# Designing a minibinder against Translation machinery-associated protein 22

The target is Translation machinery-associated protein 22 from Magnoliopsida, possibly a single domain of it.

Target sequence: MHVARQEVVIEKVVRNKRKSITIIKGMELFGIKLSDASKKLGKKFATGASVVKGPTEKEQIDVQGDIAYDIVEFITETWPDVPETAIYFIEDGRKVPAA

Starting binder sequence: SEEDLIDYENPDREDLKRAERALENELKGELKLQDAYIAQIDELDRRLGKDEDSPEGKRIEREYLRLEAKYERRFRRLYRRMDRIDRILNQ

All structures and binding effects here are computed, so however plausible they seem, they are predictions and not measurements.

## 1. Variant p.Lys70Ile

The binder's Lys70, in helix 2, has no lasting contact with the target. With p.Lys70Ile, the variant ranks about level with the starting design, which remains the working design. Isoleucine makes no steady contact either, which probably explains why losing the charge matters little.

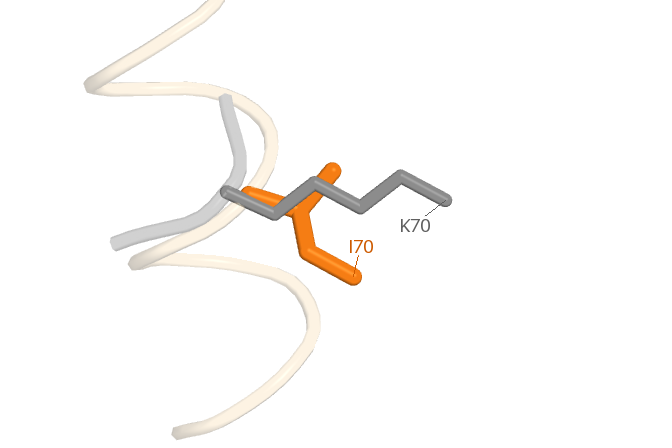
The site of p.Lys70Ile, with the old side chain gray and the new one orange; target residues, blue in close-ups, are too distant to appear here. In every panel, a dashed line is a polar contact in that particular model; the description keeps to bonds found in a majority of the models.

## 2. Variant p.Asp42Leu with p.Tyr64Trp

Binder Asp42, in helix 1, lies against target Asn16 and hydrogen-bonds to it, while binder Tyr64, in helix 2, rests on target Arg18. Together, the mutations are predicted to destabilize the complex and are dropped. Leu42 still touches Asn16 but cannot form the hydrogen bond, and Trp64 stays on Arg18. The lost polar contact, the larger ring or both could be responsible.

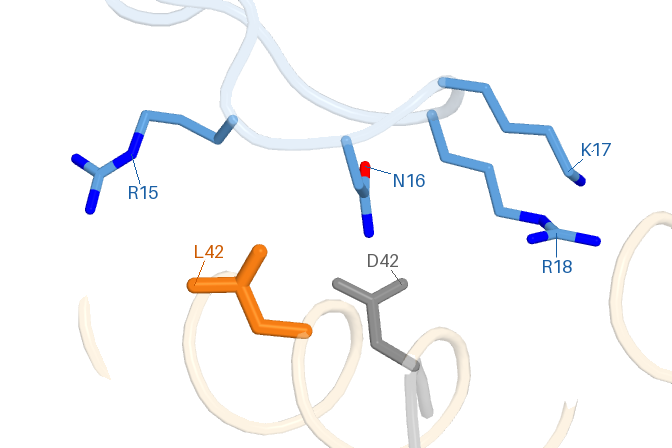
The p.Asp42Leu mutation beside target Arg15, Asn16, Lys17 and Arg18.

## 3. Variant p.Asp35Ala

In binder helix 1, Asp35 sits against target Lys19 and forms a salt bridge with it. Replacing it with alanine gives a variant that ranks far lower and is discarded. No reliable bound arrangement emerges, so its contacts cannot be read. A methyl group cannot pair with lysine, which suggests that the salt bridge helps hold the binder in place.

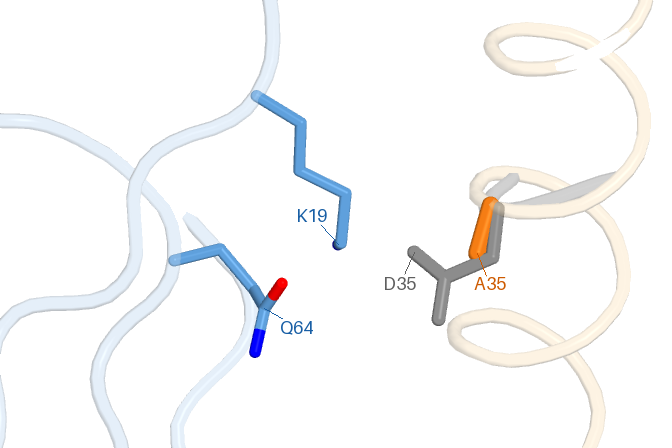
The p.Asp35Ala variant laid onto the earlier design's pose, with target Lys19 and Gln64.

## 4. Variant p.Lys50Gly with p.Tyr64Phe

Binder Lys50 lies in the loop between the helices, without steady target contact, and binder Tyr64 leans on target Arg18. This variant is predicted to bind more tightly and becomes the working design.

Gly50 also stays clear of the target, and Phe64 keeps the contact with Arg18, so the contacts do not explain the gain. Glycine may ease the turn or remove a positive charge facing a basic target, and phenylalanine preserves a flat face for arginine without the hydroxyl. Neither mutation can be credited alone.

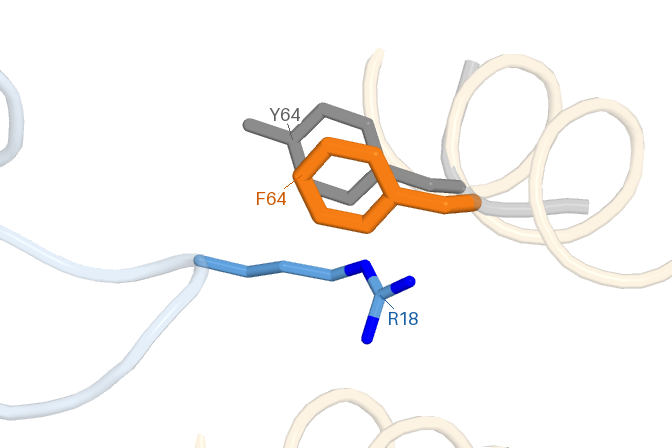
The p.Tyr64Phe mutation next to target Arg18.

## 5. Variant p.Leu27Val

Leu27, in binder helix 1, only grazes target Gly48 and Ala49. Shortening it to valine is computed to be roughly neutral, and leucine stays. Val27 brushes the same residues, although binder Tyr79 loses its hydrogen bond to the backbone of target Thr47. A smaller branched hydrophobic side chain seems sufficient here.

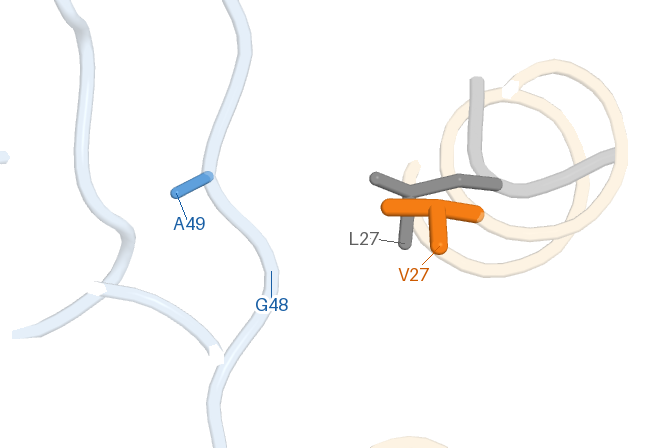
The p.Leu27Val mutation near target Gly48 and Ala49.

## 6. Variant p.Leu27Ala

The same binder leucine, lightly touching target Gly48 and Ala49, now becomes alanine. The mutation is expected to hurt badly and is not kept. Ala27 has no steady target contact, and binder Leu31 comes away from Gly48, while binder Phe75 picks up target Ala46. Since valine is tolerated, position 27 may need some hydrophobic bulk to support the neighboring interface residues.

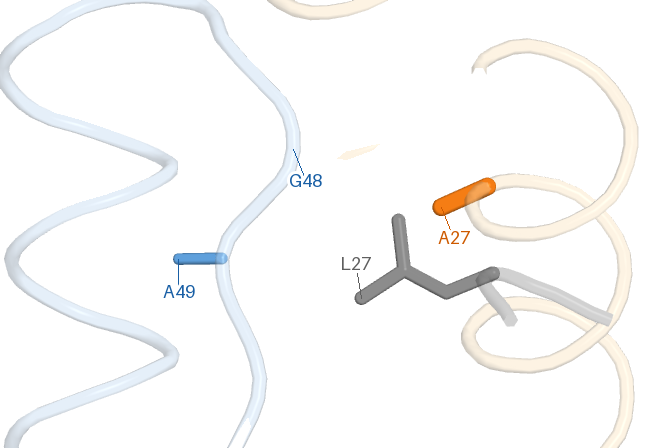
The p.Leu27Ala mutation with target Gly48 and Ala49.

## 7. Variant p.Leu31Ile

One helical turn along, binder Leu31 nestles against target Gly48 and Gln64. The isoleucine variant ranks higher and takes over as the working design. Ile31 touches the same residues, and binder Asp42 gains contact with target Arg18. Glycine leaves the target backbone exposed, and isoleucine's different branching may fit that surface better, subtly reseating helix 1.

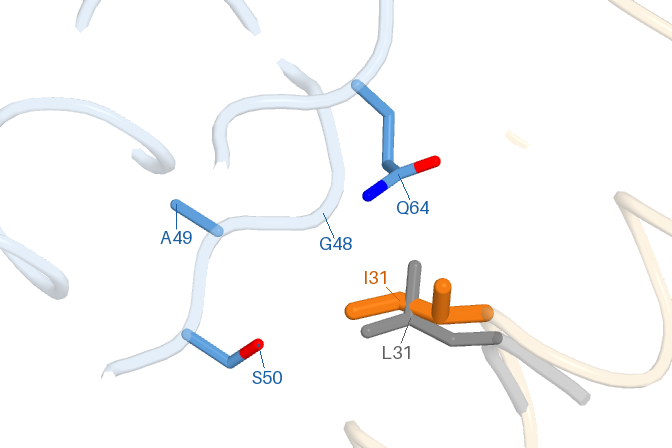
The p.Leu31Ile mutation among target Gly48, Ala49, Ser50 and Gln64.

## 8. Variant p.Asp35Glu with p.Asp45Gln

Both aspartates belong to binder helix 1: Asp35 pairs with target Lys19, and Asp45 forms salt bridges with target Lys17 and Arg18. The combination is computed to be unfavorable and is set aside.

Glu35 keeps the salt bridge, but Gln45 offers only a hydrogen bond to Arg18, and binder Ile38 loses touch with that arginine. Removing a negative charge beside this basic loop is a plausible cause, though the longer side chain at 35 may contribute.

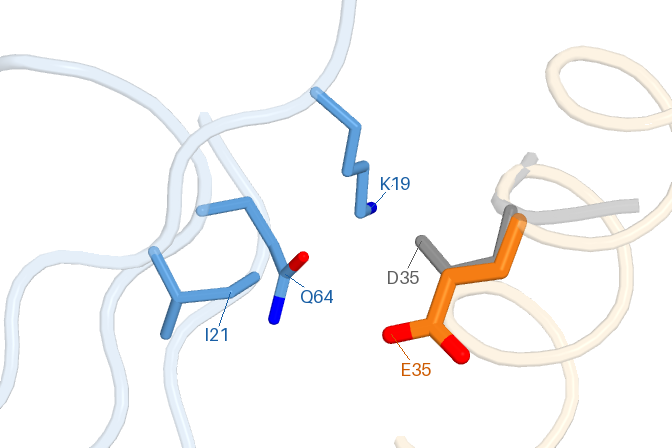
The p.Asp35Glu mutation with target Lys19, Ile21 and Gln64.

## 9. Variant p.Leu27Arg with p.Asp86Glu

Binder Leu27 skims target Gly48 and Ala49, and binder Asp86, late in helix 2, forms a salt bridge with target Lys39. Predicted binding is much weaker with these mutations, so neither is carried forward.

Arg27 hydrogen-bonds to the Ala49 backbone, but Glu86 has no steady contact. Binder Glu20 also loses its salt bridge to Lys39, and binder Lys28 and Ile31 leave target Ser50 and Gln64, respectively. Binder Ile38 reaches target Gln64 and binder Phe75 reaches target Ala46, evidently without compensating. Arginine may crowd the site or repel Lys39, but its effect cannot be separated from that of Glu86.

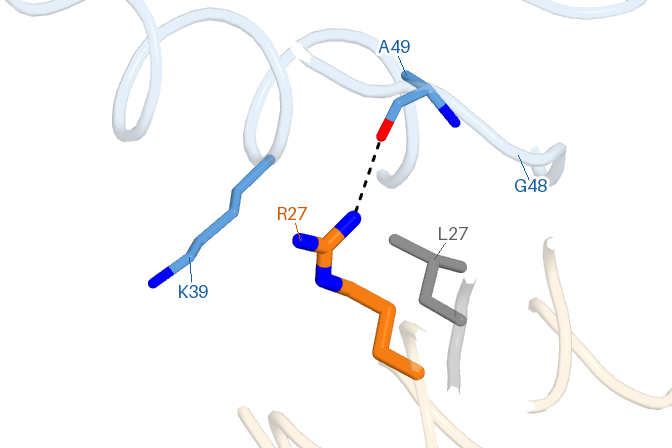
The p.Leu27Arg mutation near target Lys39, Gly48 and Ala49.

## 10. Variant p.Met82Tyr

Met82, in binder helix 2, lies against target Lys39. Tyrosine here ranks far below the working design and is rejected. The variant has no dependable modelled pose, so any explanation is tentative: a broad, rigid ring may not fit where flexible methionine can settle along the lysine.

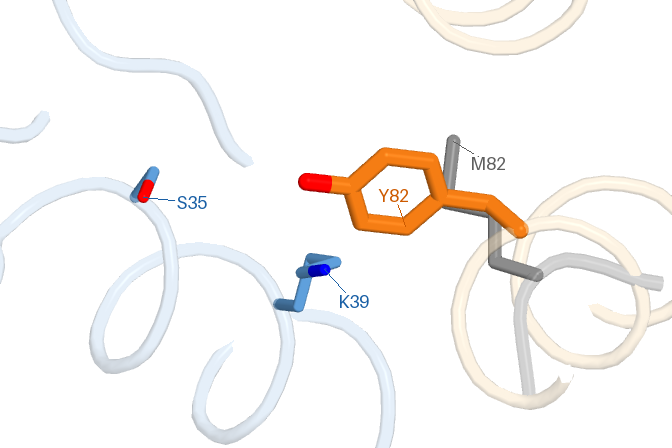
The p.Met82Tyr variant superimposed on the earlier design's pose, with target Ser35 and Lys39.

## 11. Variant p.Ile38Gly

Binder Ile38, in helix 1, touches target Arg18 and Lys19. Removing its side chain leaves the ranking essentially unchanged, and isoleucine is retained. Gly38 makes no steady contact, and binder Ile41 and Asp42 no longer lie against Arg18. These contacts apparently add little, even though glycine also tends to weaken helices.

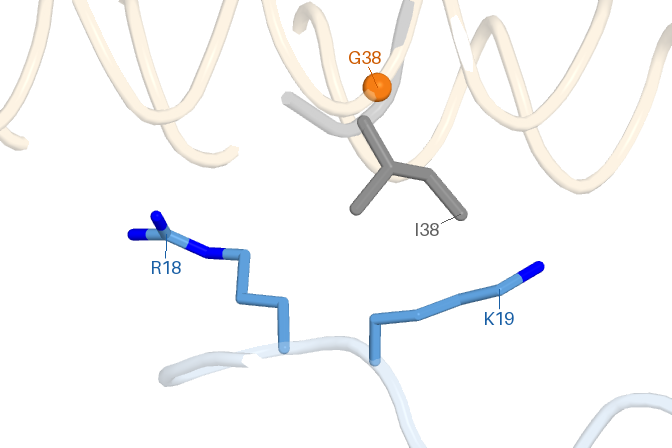
The p.Ile38Gly mutation beside target Arg18 and Lys19.

## 12. Variant p.Asp45Glu

This mutation lengthens binder Asp45, the salt-bridge partner of target Lys17 and Arg18. It is expected neither to help nor to hurt appreciably, so the working design stands. Glu45 keeps both partners, probably because their long, flexible side chains can accommodate an extra methylene group.

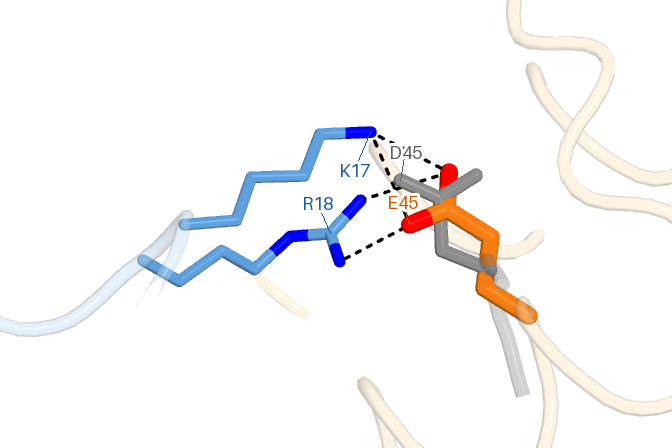
The p.Asp45Glu mutation with target Lys17 and Arg18.

## 13. Variant p.Glu52Ala

Glu52, in the binder loop, forms a salt bridge with target Lys17 in the starting design but only brushes it in the working design. The alanine variant ranks about the same and is not adopted. Ala52 has no steady target contact, suggesting that this peripheral charge is dispensable while binder Asp45 pairs with Lys17.

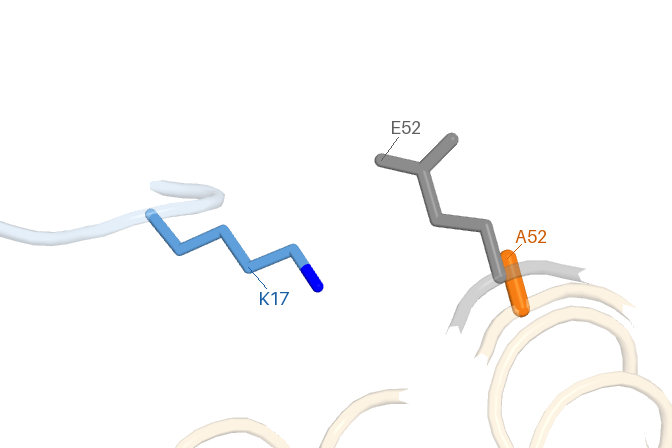
The p.Glu52Ala mutation near target Lys17.

## 14. Variant p.Glu20Trp

Binder Glu20, in helix 1, forms a salt bridge with target Lys39. Predicted binding hardly changes with tryptophan, and glutamate stays. Trp20 rests on target Ser35, while binder Asp83 gains a salt bridge to Lys39. The new packing and the substitute acidic partner may offset the loss.

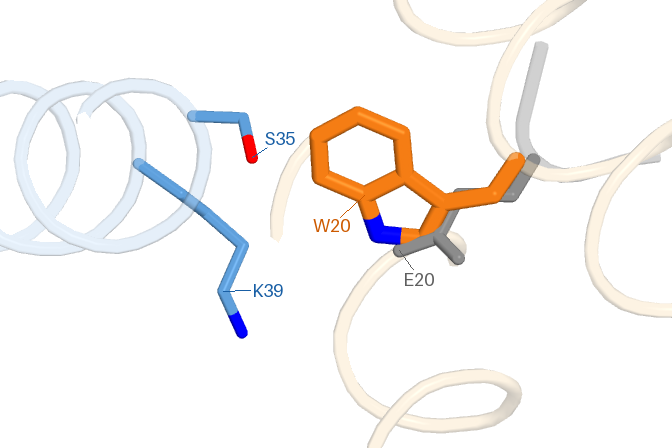
The p.Glu20Trp mutation with target Ser35 and Lys39.

## 15. Variant p.Asp35Tyr with p.Met82Gln

Binder Asp35 pairs with target Lys19, and binder Met82 rests against target Lys39. Changing both is predicted to destabilize the complex, and the working design is kept.

Tyr35 lies against target Arg15 and Lys19 without a salt bridge, Gln82 still touches Lys39, and binder Asp42 gains a hydrogen bond to the backbone of target Lys17. The missing charge at 35 fits the alanine result, but the more polar residue at 82 could share the cost.

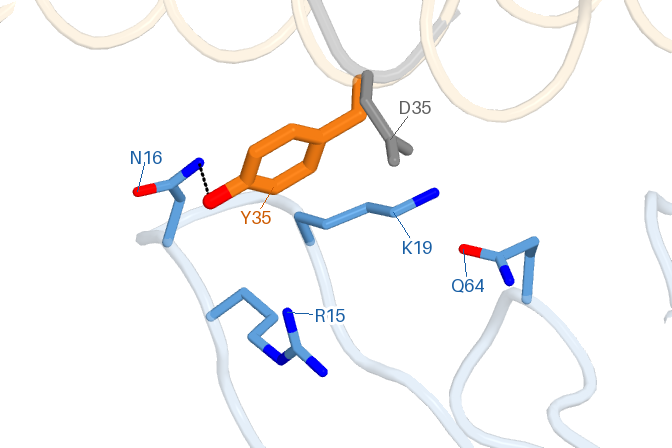
The p.Asp35Tyr mutation among target Arg15, Asn16, Lys19 and Gln64.

## 16. Variant p.Phe64Thr

Phe64, in binder helix 2, lies against target Arg18. With threonine in its place, the variant ranks lower and is not kept. Thr64 still touches Arg18, and packing on that arginine shifts from binder Asp42 to binder Asp45. A small polar side chain probably covers arginine less well than an aromatic ring, and it is also less suited to a helix.

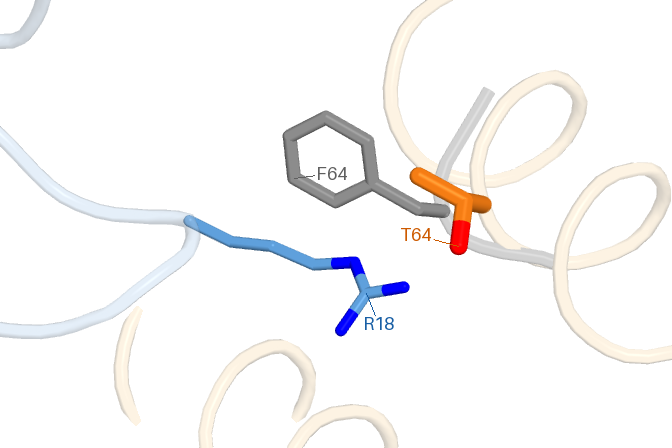
The p.Phe64Thr mutation next to target Arg18.

## The final design

The best design is variant 7, which carries p.Leu31Ile, p.Lys50Gly and p.Tyr64Phe. It ranks far higher than the starting design, and its interface is predicted with confidence.

Final binder sequence: SEEDLIDYENPDREDLKRAERALENELKGEIKLQDAYIAQIDELDRRLGGDEDSPEGKRIEREFLRLEAKYERRFRRLYRRMDRIDRILNQ

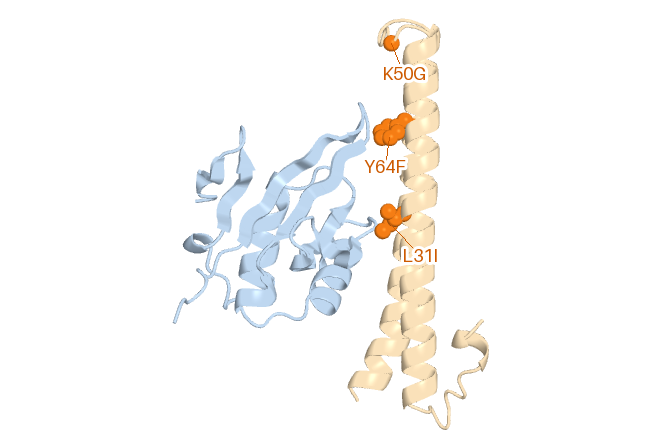
The whole final complex, with the target pale blue, the binder pale orange and the side chains that differ from the start as orange spheres.

## What the target wants from a binder

The predictions favor acidic side chains facing the target's basic residues. Binder Asp35, paired with target Lys19, is the clearest case. Aspartate or glutamate serves at binder position 45, opposite target Lys17 and Arg18. Binder Asp42 and Glu61 also pair with Arg18, and binder Asp83 and Asp86 with target Lys43 and Lys39, respectively, though none of these four is tested alone.

Hydrophobic positions appear sensitive to shape. On the binder, the predictions favor isoleucine at 31 and leucine or valine at 27, near target Gly48, along with phenylalanine at 64 against target Arg18 and methionine at 82 against target Lys39. Glycine at binder position 50 is supported only together with Phe64. Binder Phe75 and Tyr79 cover target Thr47 to Ala49, and binder Glu72 and Arg76 meet target Ala46, but their importance is untested.

Binder positions 20, 38, 52 and 70 each tolerate the substitution tried. The predictions argue against alanine at 27 or 35, tyrosine at 82 and threonine at 64. Less firmly, because the evidence comes from paired mutations, they discourage arginine at 27 and removing the negative charge at 42 or 45.